# Nanobody mutants against the sulfur acceptor for SufS

The target was the sulfur acceptor for SufS cysteine desulfurase from Candidatus Karelsulcia muelleri.

Target sequence: MKTLLKKEQRTLILLYYLKKKKILYNYLITLGNKINFYKPKFINKKNILNGCKSQLWLGFLYKKRKIYVFSYSNSILIMGFSFLITKIYSNNFPIDIINHKTSLSYNSLLSELFSYNRTNTIKFILNKIKQEALKYLI

Starting nanobody, numbered sequentially rather than by an antibody scheme: QVQLVESGGGLVRTGGSLRLSCAASGSVFDDKDFKWYRQAPGLQREWIATIDDDGDTEYASSVEGRFTGSRENEETVYLYLNNLEPEDTAVYYCEVLIIPVETTYWGQGTQVTVSS

The predicted pose of the binder on its target:
């Protein structure tokens, strides 16, 4: 099993590579379309959370003491984007999620790769995942 | 969109062994549970093994000690069938659960035939 830190690092490297090759948006749309295949079947429990301006919801599953995260959005691009972020944190124990600290260089790199609104979406996703993880420590 | 491919079935003599494989492709989600089932002619499909996303295994009492499951990676699992008996003759099916989206897929099955 890959650690949360290693998944984060691999994801950032992938994003930077895709941006330099000018294929980032095509890649994100391809991901979003694959995830959208599951849309009607998977939003069936509570806590599809109203997040960033009503375009993004997060779903959580707690199984064998690990948290699994998936996202839903009306935007195929945002769905692909949020998948990459939620994948970093999915399949982790709550304590590992809570203890994980993103680096200052993480925020700088995201600002280089994405618009201000998308960077804020990432911060919103991370805060919601940590809030959910806290529920399982008590 | 997920494709599930089973292989490794065949004809073996009593006491023989086979290795079945199950490979899932086409999913962007890594976190998967796999299960093995079998269906003998005229009988209901029965669960025989689970191999979860952590590689932990569980077996039906009818095969425990003779069958062993293992996980190669996020996409592929094996089922080792040892000390086979004619009663083990069945079509063996693999099921994959894509955990984050709680969706299951089935393979088409692979025939195992055990002769005396």
């Amino acid at each position: 099993m890959k650690t949360l830190l290693k998944k984060e690092q691999r994801t950032l490297i992938l994003l930077y590579y895709l941006k330099k090759k000018k294929i980032l948006y095509n890649y994100l749309i391809t991901l979003g379309n694959k995830i959208n295949f599951y849309k009607p079947k998977f939003i069936n429990k509570k806590n599809i959370l109203n997040g960033c301006k009503s375009q993004l919801w997060l779903g959580f599953l707690y199984k064998k003491r690990k948290i699994y995260v998936f996202s839903y959005s009306n935007s195929i691009l945002i769905m692909g984007f949020s998948f990459l972020i939620t994948k970093i944190y999915s399949n982790n124990f709550p304590i590992d999620i809570i203890n994980h600290k993103t680096s200052l260089s993480y925020n700088s790199l995201l600002s280089e790769l994405f618009s201000y609104n998308r960077t804020n979406t990432i911060k919103f996703i991370l805060n919601k995942i940590k809030q959910e993880a806290l529920k399982y420590l008590i | 969109q997920v494709q599930l491919v089973e292989s490794g079935g065949g004809l073996v003599r009593t006491g023989g062994s086979l290795r079945l494989s199950c490979a899932a492709s086409g999913s962007v989600f890594d976190d998967k549970d796999f299960k093995w089932y079998r269906q003998a002619p005229g009988l209901q499909r029965e669960w025989i093994a689970t191999i979860d996303d952590d590689g932990d295994t569980e077996y039906a009492s009818s095969v425990e000690g003779r069958f062993t499951g293992s996980r190669e990676n996020e996409e592929t699992v094996y089922l080792y069938l040892n000390n086979l008996e004619p009663e083990d003759t069945a079509v063996y099916y693999c099921e994959v659960l894509i955990i984050p989206v709680e969706t299951t897929y089935w393979g088409q099955g692979t025939q195992v035939t055990v002769s005396s």

All structures and binding effects described here were computed, and none were measured.

## CDR3 and the target's strands

Pro100Glu, in the nanobody's CDR3, scored above the starting design. Proline had only grazed Val69 and Phe70 on a target strand, whereas glutamate packed against target Tyr68 and hydrogen-bonded to Ser90 in a nearby loop. The longer, polar side chain probably made use of a partner that proline could not. Binder Asp53 also gained a hydrogen bond to target Asn91. This mutant became the current lead.

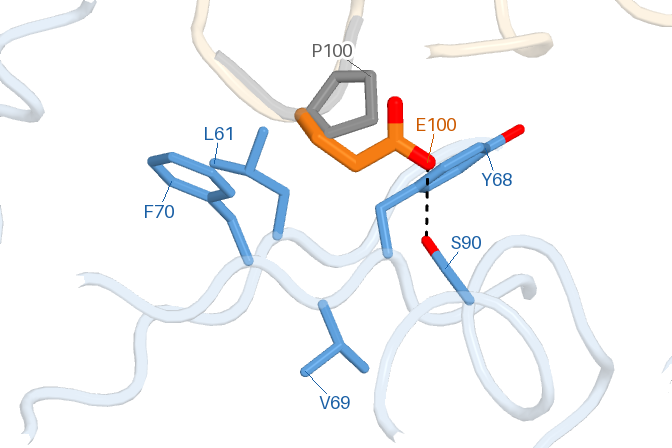
Pro100Glu near target Tyr68, Val69, Phe70 and Ser90, with the old side chain gray, the new one orange and target residues blue. Here and below, any dashes link polar atoms that lie close in one sampled model; the text goes by what most predictions agree on, which may be fewer bonds.

Glu100Pro with Thr103Glu, both in CDR3, scored far below the current lead. Restoring proline gave up the contacts with target Tyr68 and Ser90. Glu103 lay against target Tyr38, as threonine had, and added a salt bridge to Lys41, while binder Ser27 gained a hydrogen bond to Tyr38. These gains apparently could not offset the loss at position 100, although the mutations were not separated here.

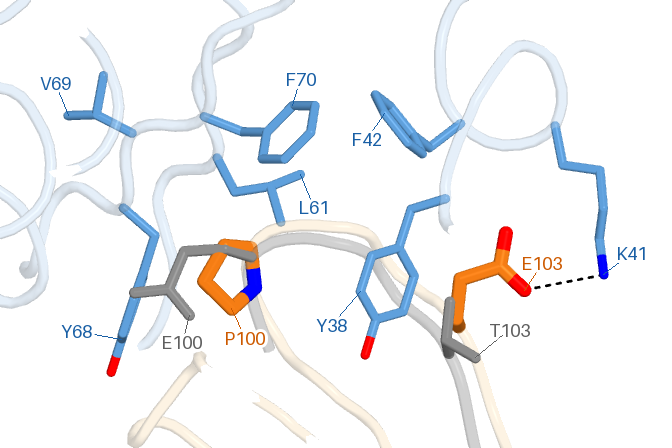
Glu100Pro and Thr103Glu near target Tyr38, Lys41, Leu61, Tyr68 and Phe70.

## CDR1 and CDR2 beside target Asn91

With Asp31Asn in CDR1 and Asp53Asn in CDR2, predicted affinity rose. Asn31 kept the aspartate's packing on target Tyr68 and Asn91 and its hydrogen bond to Asn91. Position 53 lost its own hydrogen bond to Asn91 and now only brushed those residues. The contacts did not explain the gain. Neither aspartate had formed a salt bridge, so neutral amides may have been easier to shield from water, but neither mutation could be credited alone. Both joined Glu100 in the current lead.

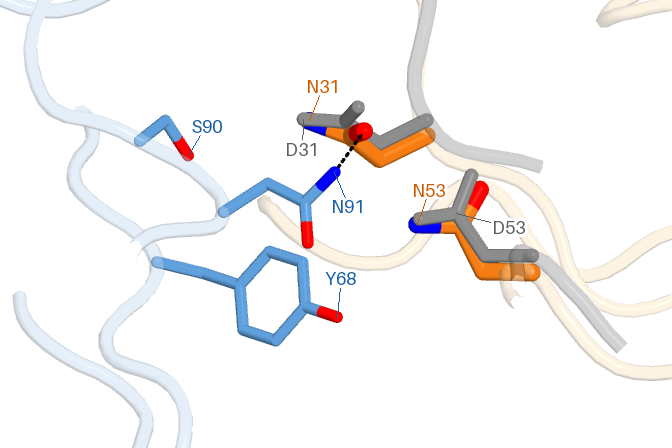
Asp31Asn and Asp53Asn beside target Tyr68, Ser90 and Asn91.

Asn53Met was predicted to be strongly deleterious. Methionine pressed against target Tyr68 and Asn91, where asparagine had made only slight contact, and binder Ile98 picked up target Tyr38. The added packing did not account for the drop, though a longer, nonpolar side chain may have been a poor match for this partly polar spot.

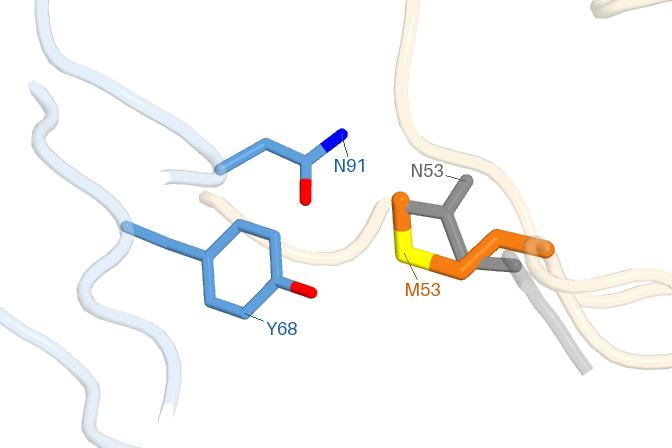
Asn53Met beside target Tyr68 and Asn91.

## The edges of the site

Asp30Glu, in CDR1, was predicted to be neutral. Aspartate had formed a salt bridge with Lys87 on a target helix, and the longer glutamate simply rested against that lysine. Binder Phe29 and Val101 lost target Phe70, while Val101 gained Phe42 and binder Glu102 paired with target Lys45. These changes may have balanced out. Asp30 was retained.

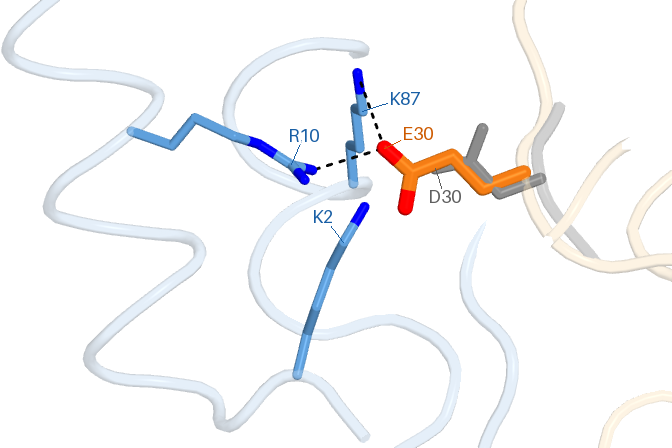
Asp30Glu with target Lys2, Arg10 and Lys87.

Leu97Glu, in CDR3, scored level with the current lead and was not adopted. A glancing contact with Lys63, on a target strand, became a salt bridge. That lysine already had a partner in binder Asp33, and exposed ion pairs often repay little more than the cost of displacing water, which could explain the lack of benefit.

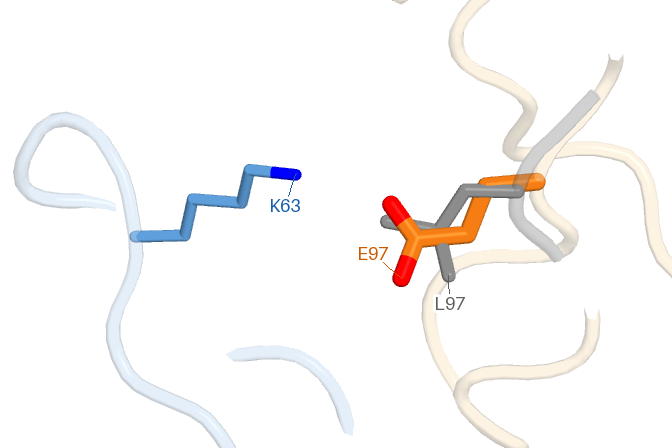
Leu97Glu next to target Lys63.

Predicted affinity held steady with Glu102Lys, a charge reversal in CDR3, and the current lead stood. Glutamate had packed on target Phe42 and Leu61, and lysine kept only Leu61. Binder Val28 gained a backbone hydrogen bond with target Lys87. Both side chains offer a stretch of methylene groups for packing, which may have mattered more here than their charge.

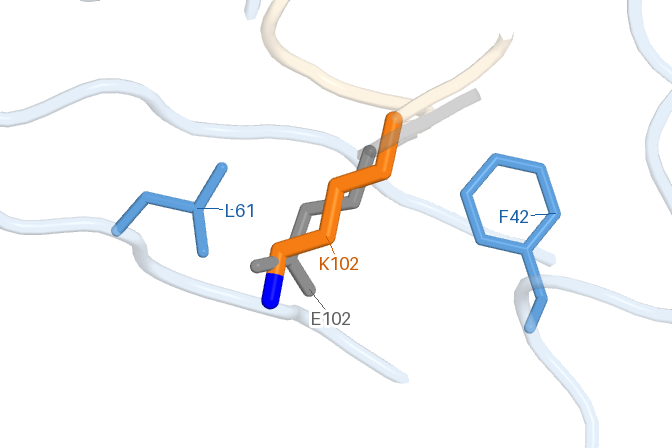
Glu102Lys near target Phe42 and Leu61.

## CDR1 and the aromatic patch

Phe29Ser, in CDR1, was expected to hurt binding. Phenylalanine had sat against target Tyr38, Phe70 and Phe83, an aromatic patch drawn from a loop, a strand and a helix. Serine made no lasting contact and was probably too small and polar to cover it. New packing of binder Val28 on target Ile35, and of Glu100 on target Phe70, did not make up the difference.

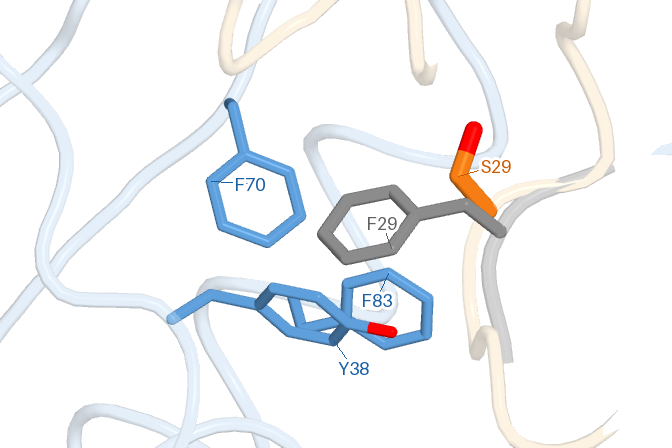
Phe29Ser at target Tyr38, Phe70 and Phe83.

Phe29Met with Leu97Phe scored about the same as the current lead, and neither was kept. Methionine reached the same target aromatics as phenylalanine, and Phe97 only skimmed target Lys63, as leucine had. Binder Ile98 gained target Tyr38, and Glu100 gained target Phe70. Set beside the serine mutant, this suggested that position 29 needed hydrophobic bulk but not necessarily a ring, with the caveat that two mutations were present.

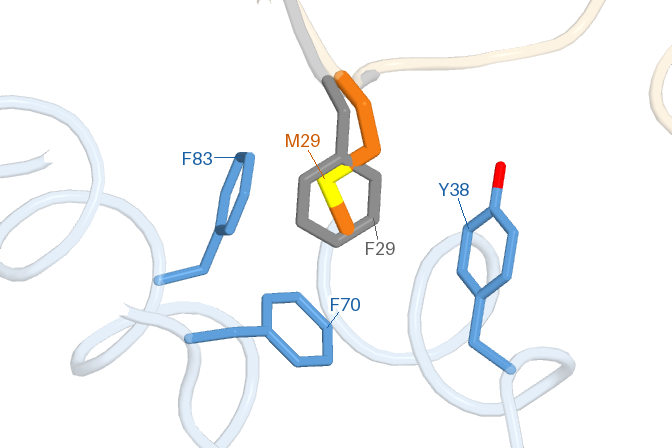
Phe29Met at target Tyr38, Phe70 and Phe83.

## CDR2, CDR3 and the region around target Tyr68

Asp56Glu, in CDR2, was expected neither to help nor to hurt, and was set aside. Aspartate had paired with Lys64 in a target loop, but glutamate found no stable partner. Binder Asp54 also lost its bridge to Lys64, while Val28 gained a backbone hydrogen bond with target Lys87. Binder Asp52 still paired with Lys64, so the lost bridges may have been redundant.

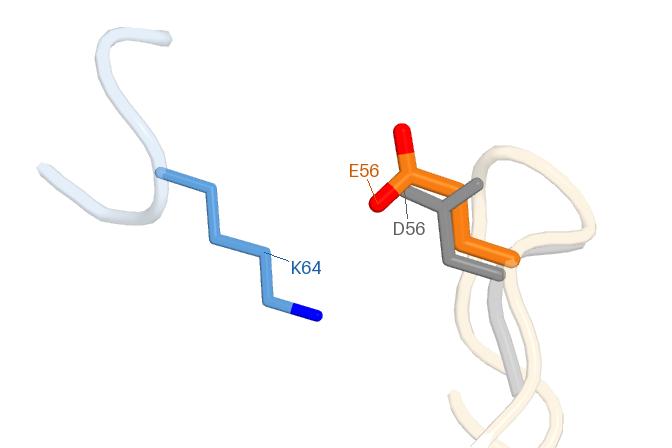
Asp56Glu near target Lys64.

Predicted affinity fell sharply with Glu100Phe. The ring settled on target Val69 and Phe70, giving up glutamate's packing on Tyr68 and its hydrogen bond to Ser90. Binder Glu102 also came away from target Leu61. Despite the hydrophobic neighbours, the site seemed to prefer a flexible side chain with a polar tip.

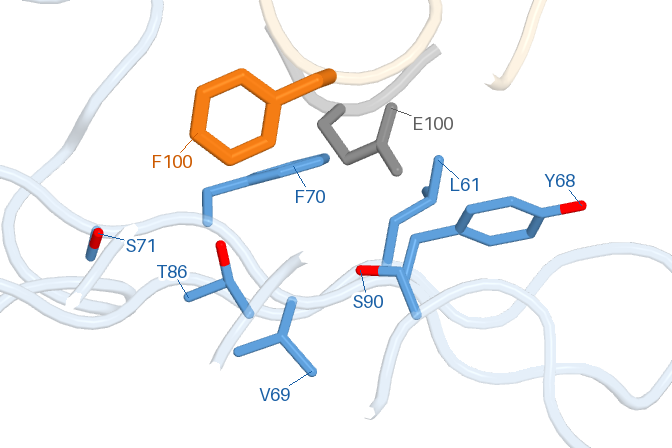
Glu100Phe among target Tyr68, Val69, Phe70 and Ser90.

Asn31Asp with Glu100Asn scored below the current lead. Asp31 made the same contacts with target Tyr68 and Asn91 as asparagine. Asn100 kept the hydrogen bond to target Ser90 and added one to the backbone of Val69, but no longer packed on Tyr68. The cost could have come from the shorter, uncharged residue at 100, the restored charge at 31, or both. Keeping the Ser90 bond was not enough in this mutant.

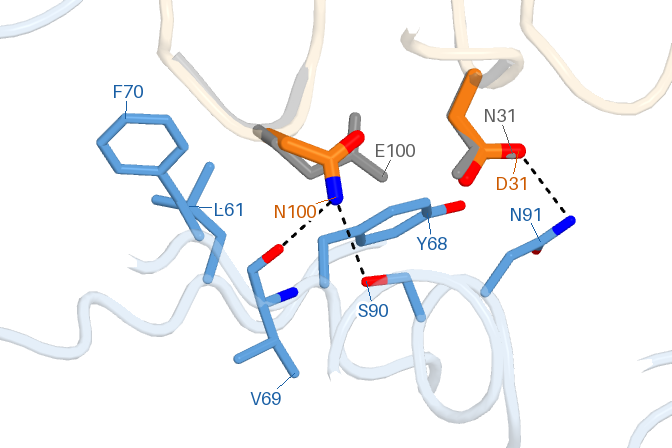
Glu100Asn and Asn31Asp near target Tyr68, Val69, Ser90 and Asn91.

Glu100Tyr was predicted to be highly deleterious. Tyrosine left target Tyr68 and Ser90 to pack on Phe70 and Phe83 and hydrogen-bond to the backbone of Ser71. Binder Phe29 and Val101 lost Phe70, and Glu102 lost target Leu61, although Phe29 gained target Ile35 and Asn53 bonded to Tyr68. The ring appeared to compete for surface that the nanobody already covered and, like phenylalanine, did not reproduce glutamate's contacts.

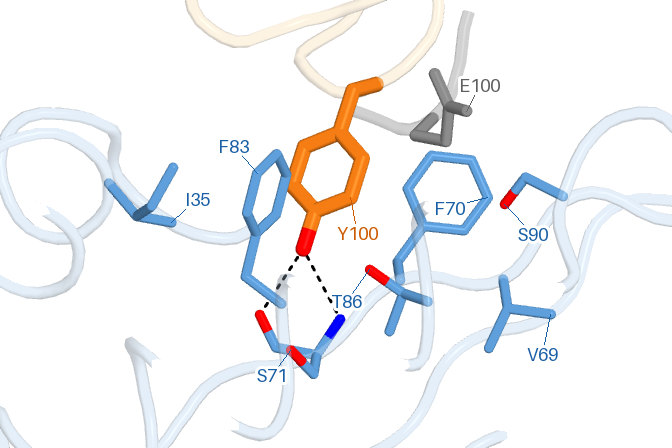
Glu100Tyr among target Phe70, Ser71, Phe83 and Ser90.

Asp52Trp, in CDR2, left predicted affinity essentially unchanged and was not carried forward. The salt bridge to target Lys64 gave way to packing against the same lysine, whose aliphatic stem can suit an indole ring. Binder Asp54 lost its bridge to target Lys66, and target Phe70 exchanged binder Phe29 and Val101 for Glu100. The tolerance of so large a change suggested that this edge of the site was permissive.

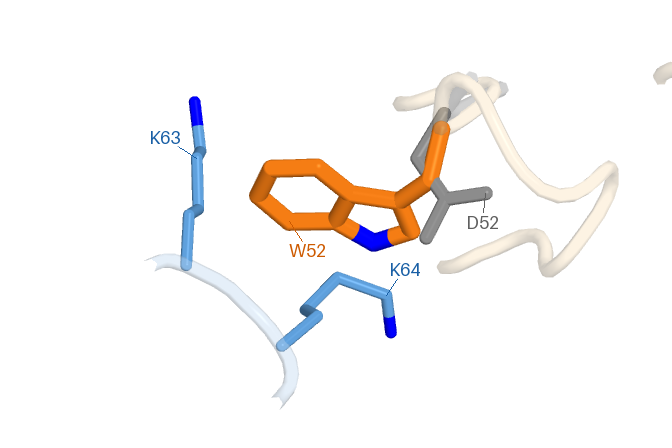
Asp52Trp beside target Lys63 and Lys64.

Glu100Pro on its own scored far below the current lead. Proline packed on target Leu61, Tyr68 and Phe70 but could not hydrogen-bond to Ser90. This isolated the value of glutamate over proline and suggested that packing on Tyr68 was insufficient without the polar group. Proline's rigid backbone may also have constrained CDR3.

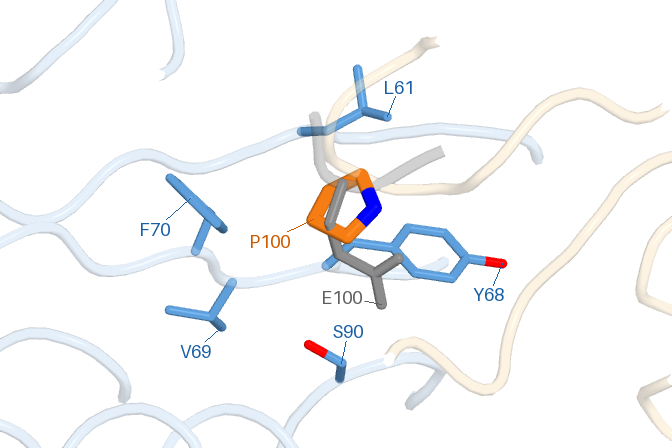
Glu100Pro among target Leu61, Tyr68, Phe70 and Ser90.

Lys32Leu in CDR1, combined with Glu100Pro, was expected to hurt binding badly. Neither lysine nor leucine at 32 made sustained contact with the target, and proline again traded the Ser90 bond for nonpolar packing. Binder Val2 and Ile98 gained contacts with target Tyr38 and Asn53 bonded to target Tyr68, while Val101 lost Tyr38 and Glu102 lost target Leu61. Proline alone had caused a similarly large drop, so there was no sign that Leu32 compensated.

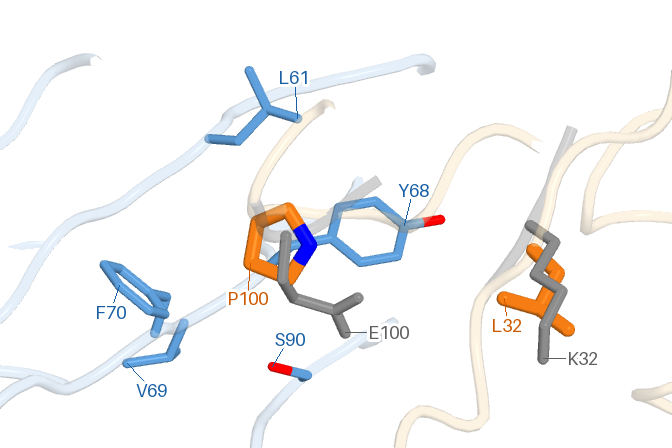
Glu100Pro and Lys32Leu, with target Leu61, Tyr68, Phe70 and Ser90.

## The target's helices and Tyr38 loop

With Asp30Leu, predicted affinity fell steeply. Leucine gave up the salt bridge to target Lys87 and moved onto Tyr38, Phe70 and Phe83. Binder Val28 lost target Lys34 and Phe83, and Phe29 lost Phe70, which Glu100 now touched. Glutamate at 30 had lost the same bridge at no apparent cost, so the likelier problem was that a hydrophobic residue, in place of an acidic one, intruded on the aromatic patch and disturbed CDR1.

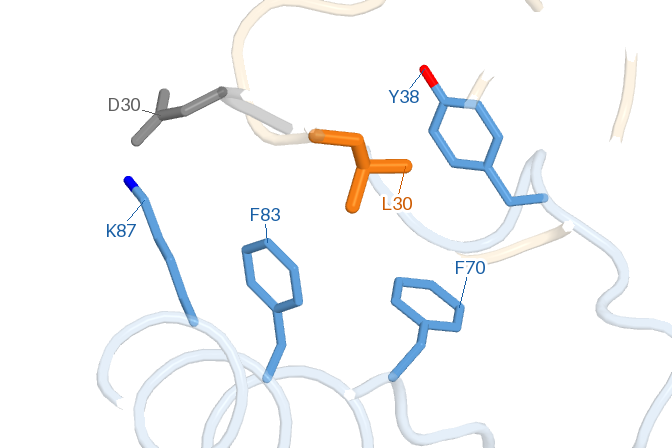
Asp30Leu with target Tyr38, Phe70, Phe83 and Lys87.

Thr103Glu alone was predicted to be neutral and was not kept. Threonine had no persistent target contact in the current lead, whereas glutamate lay against target Tyr38 and Lys41. Binder Glu102 gained a salt bridge to target Lys45, and target Phe70 again exchanged Phe29 and Val101 for Glu100. This pointed to proline as the main cause of the earlier drop with Glu100Pro and Thr103Glu together.

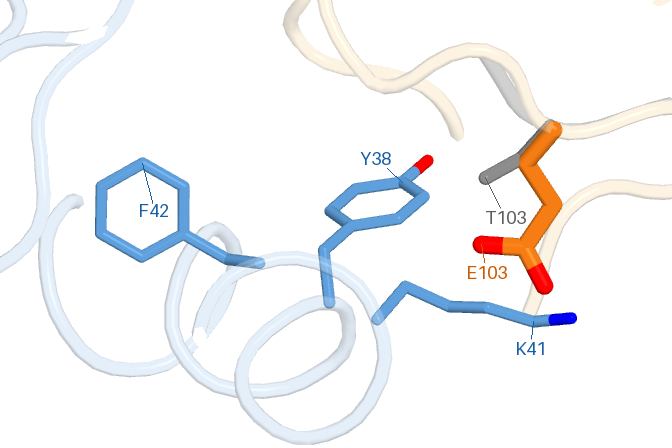
Thr103Glu near target Tyr38, Lys41 and Phe42.

## The interface as a whole

The best design carried Asp31Asn, Asp53Asn and Pro100Glu. It scored far above the starting nanobody, and its interface was predicted with confidence.

Final sequence: QVQLVESGGGLVRTGGSLRLSCAASGSVFDNKDFKWYRQAPGLQREWIATIDNDGDTEYASSVEGRFTGSRENEETVYLYLNNLEPEDTAVYYCEVLIIEVETTYWGQGTQVTVSS

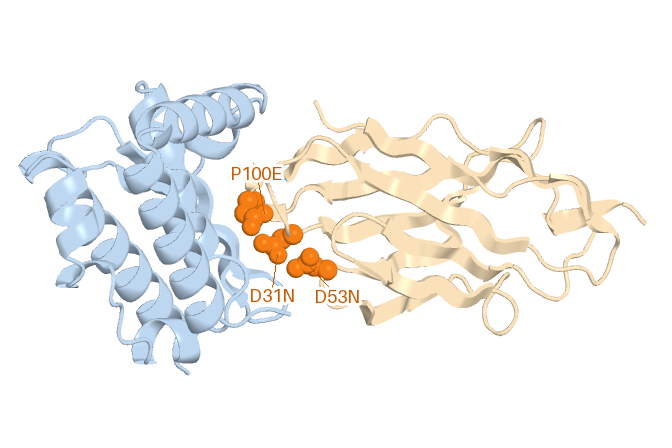
The final complex, with the target pale blue, the nanobody pale orange and side chains that differ from the start as orange spheres.

The predictions favored glutamate at binder position 100, where it packed on target Tyr68 and hydrogen-bonded to Ser90. They also favored a large hydrophobic residue at 29, phenylalanine or probably methionine, over target Tyr38, Phe70 and Phe83, and an acidic residue at 30 beside target Lys87. Asparagines at 31 and 53, near target Tyr68 and Asn91, were preferred to aspartates as a pair. Binder Val28, Ile99 and Val101 supplied further packing but were never mutated.

Acidic binder residues at 33, 52, 54 and 56 met target Lys63, Lys64 and Lys66, yet the individual salt bridges that were added or removed around these lysines made little predicted difference. Positions 52, 56, 97, 102 and 103 tolerated the substitutions tried without gaining from them.

The predictions argued against proline or an aromatic ring at 100, serine at 29, leucine at 30 and methionine at 53. Overall, they favored keeping the aromatic patch covered and surrounding it with polar residues of suitable length, rather than adding more hydrophobic bulk.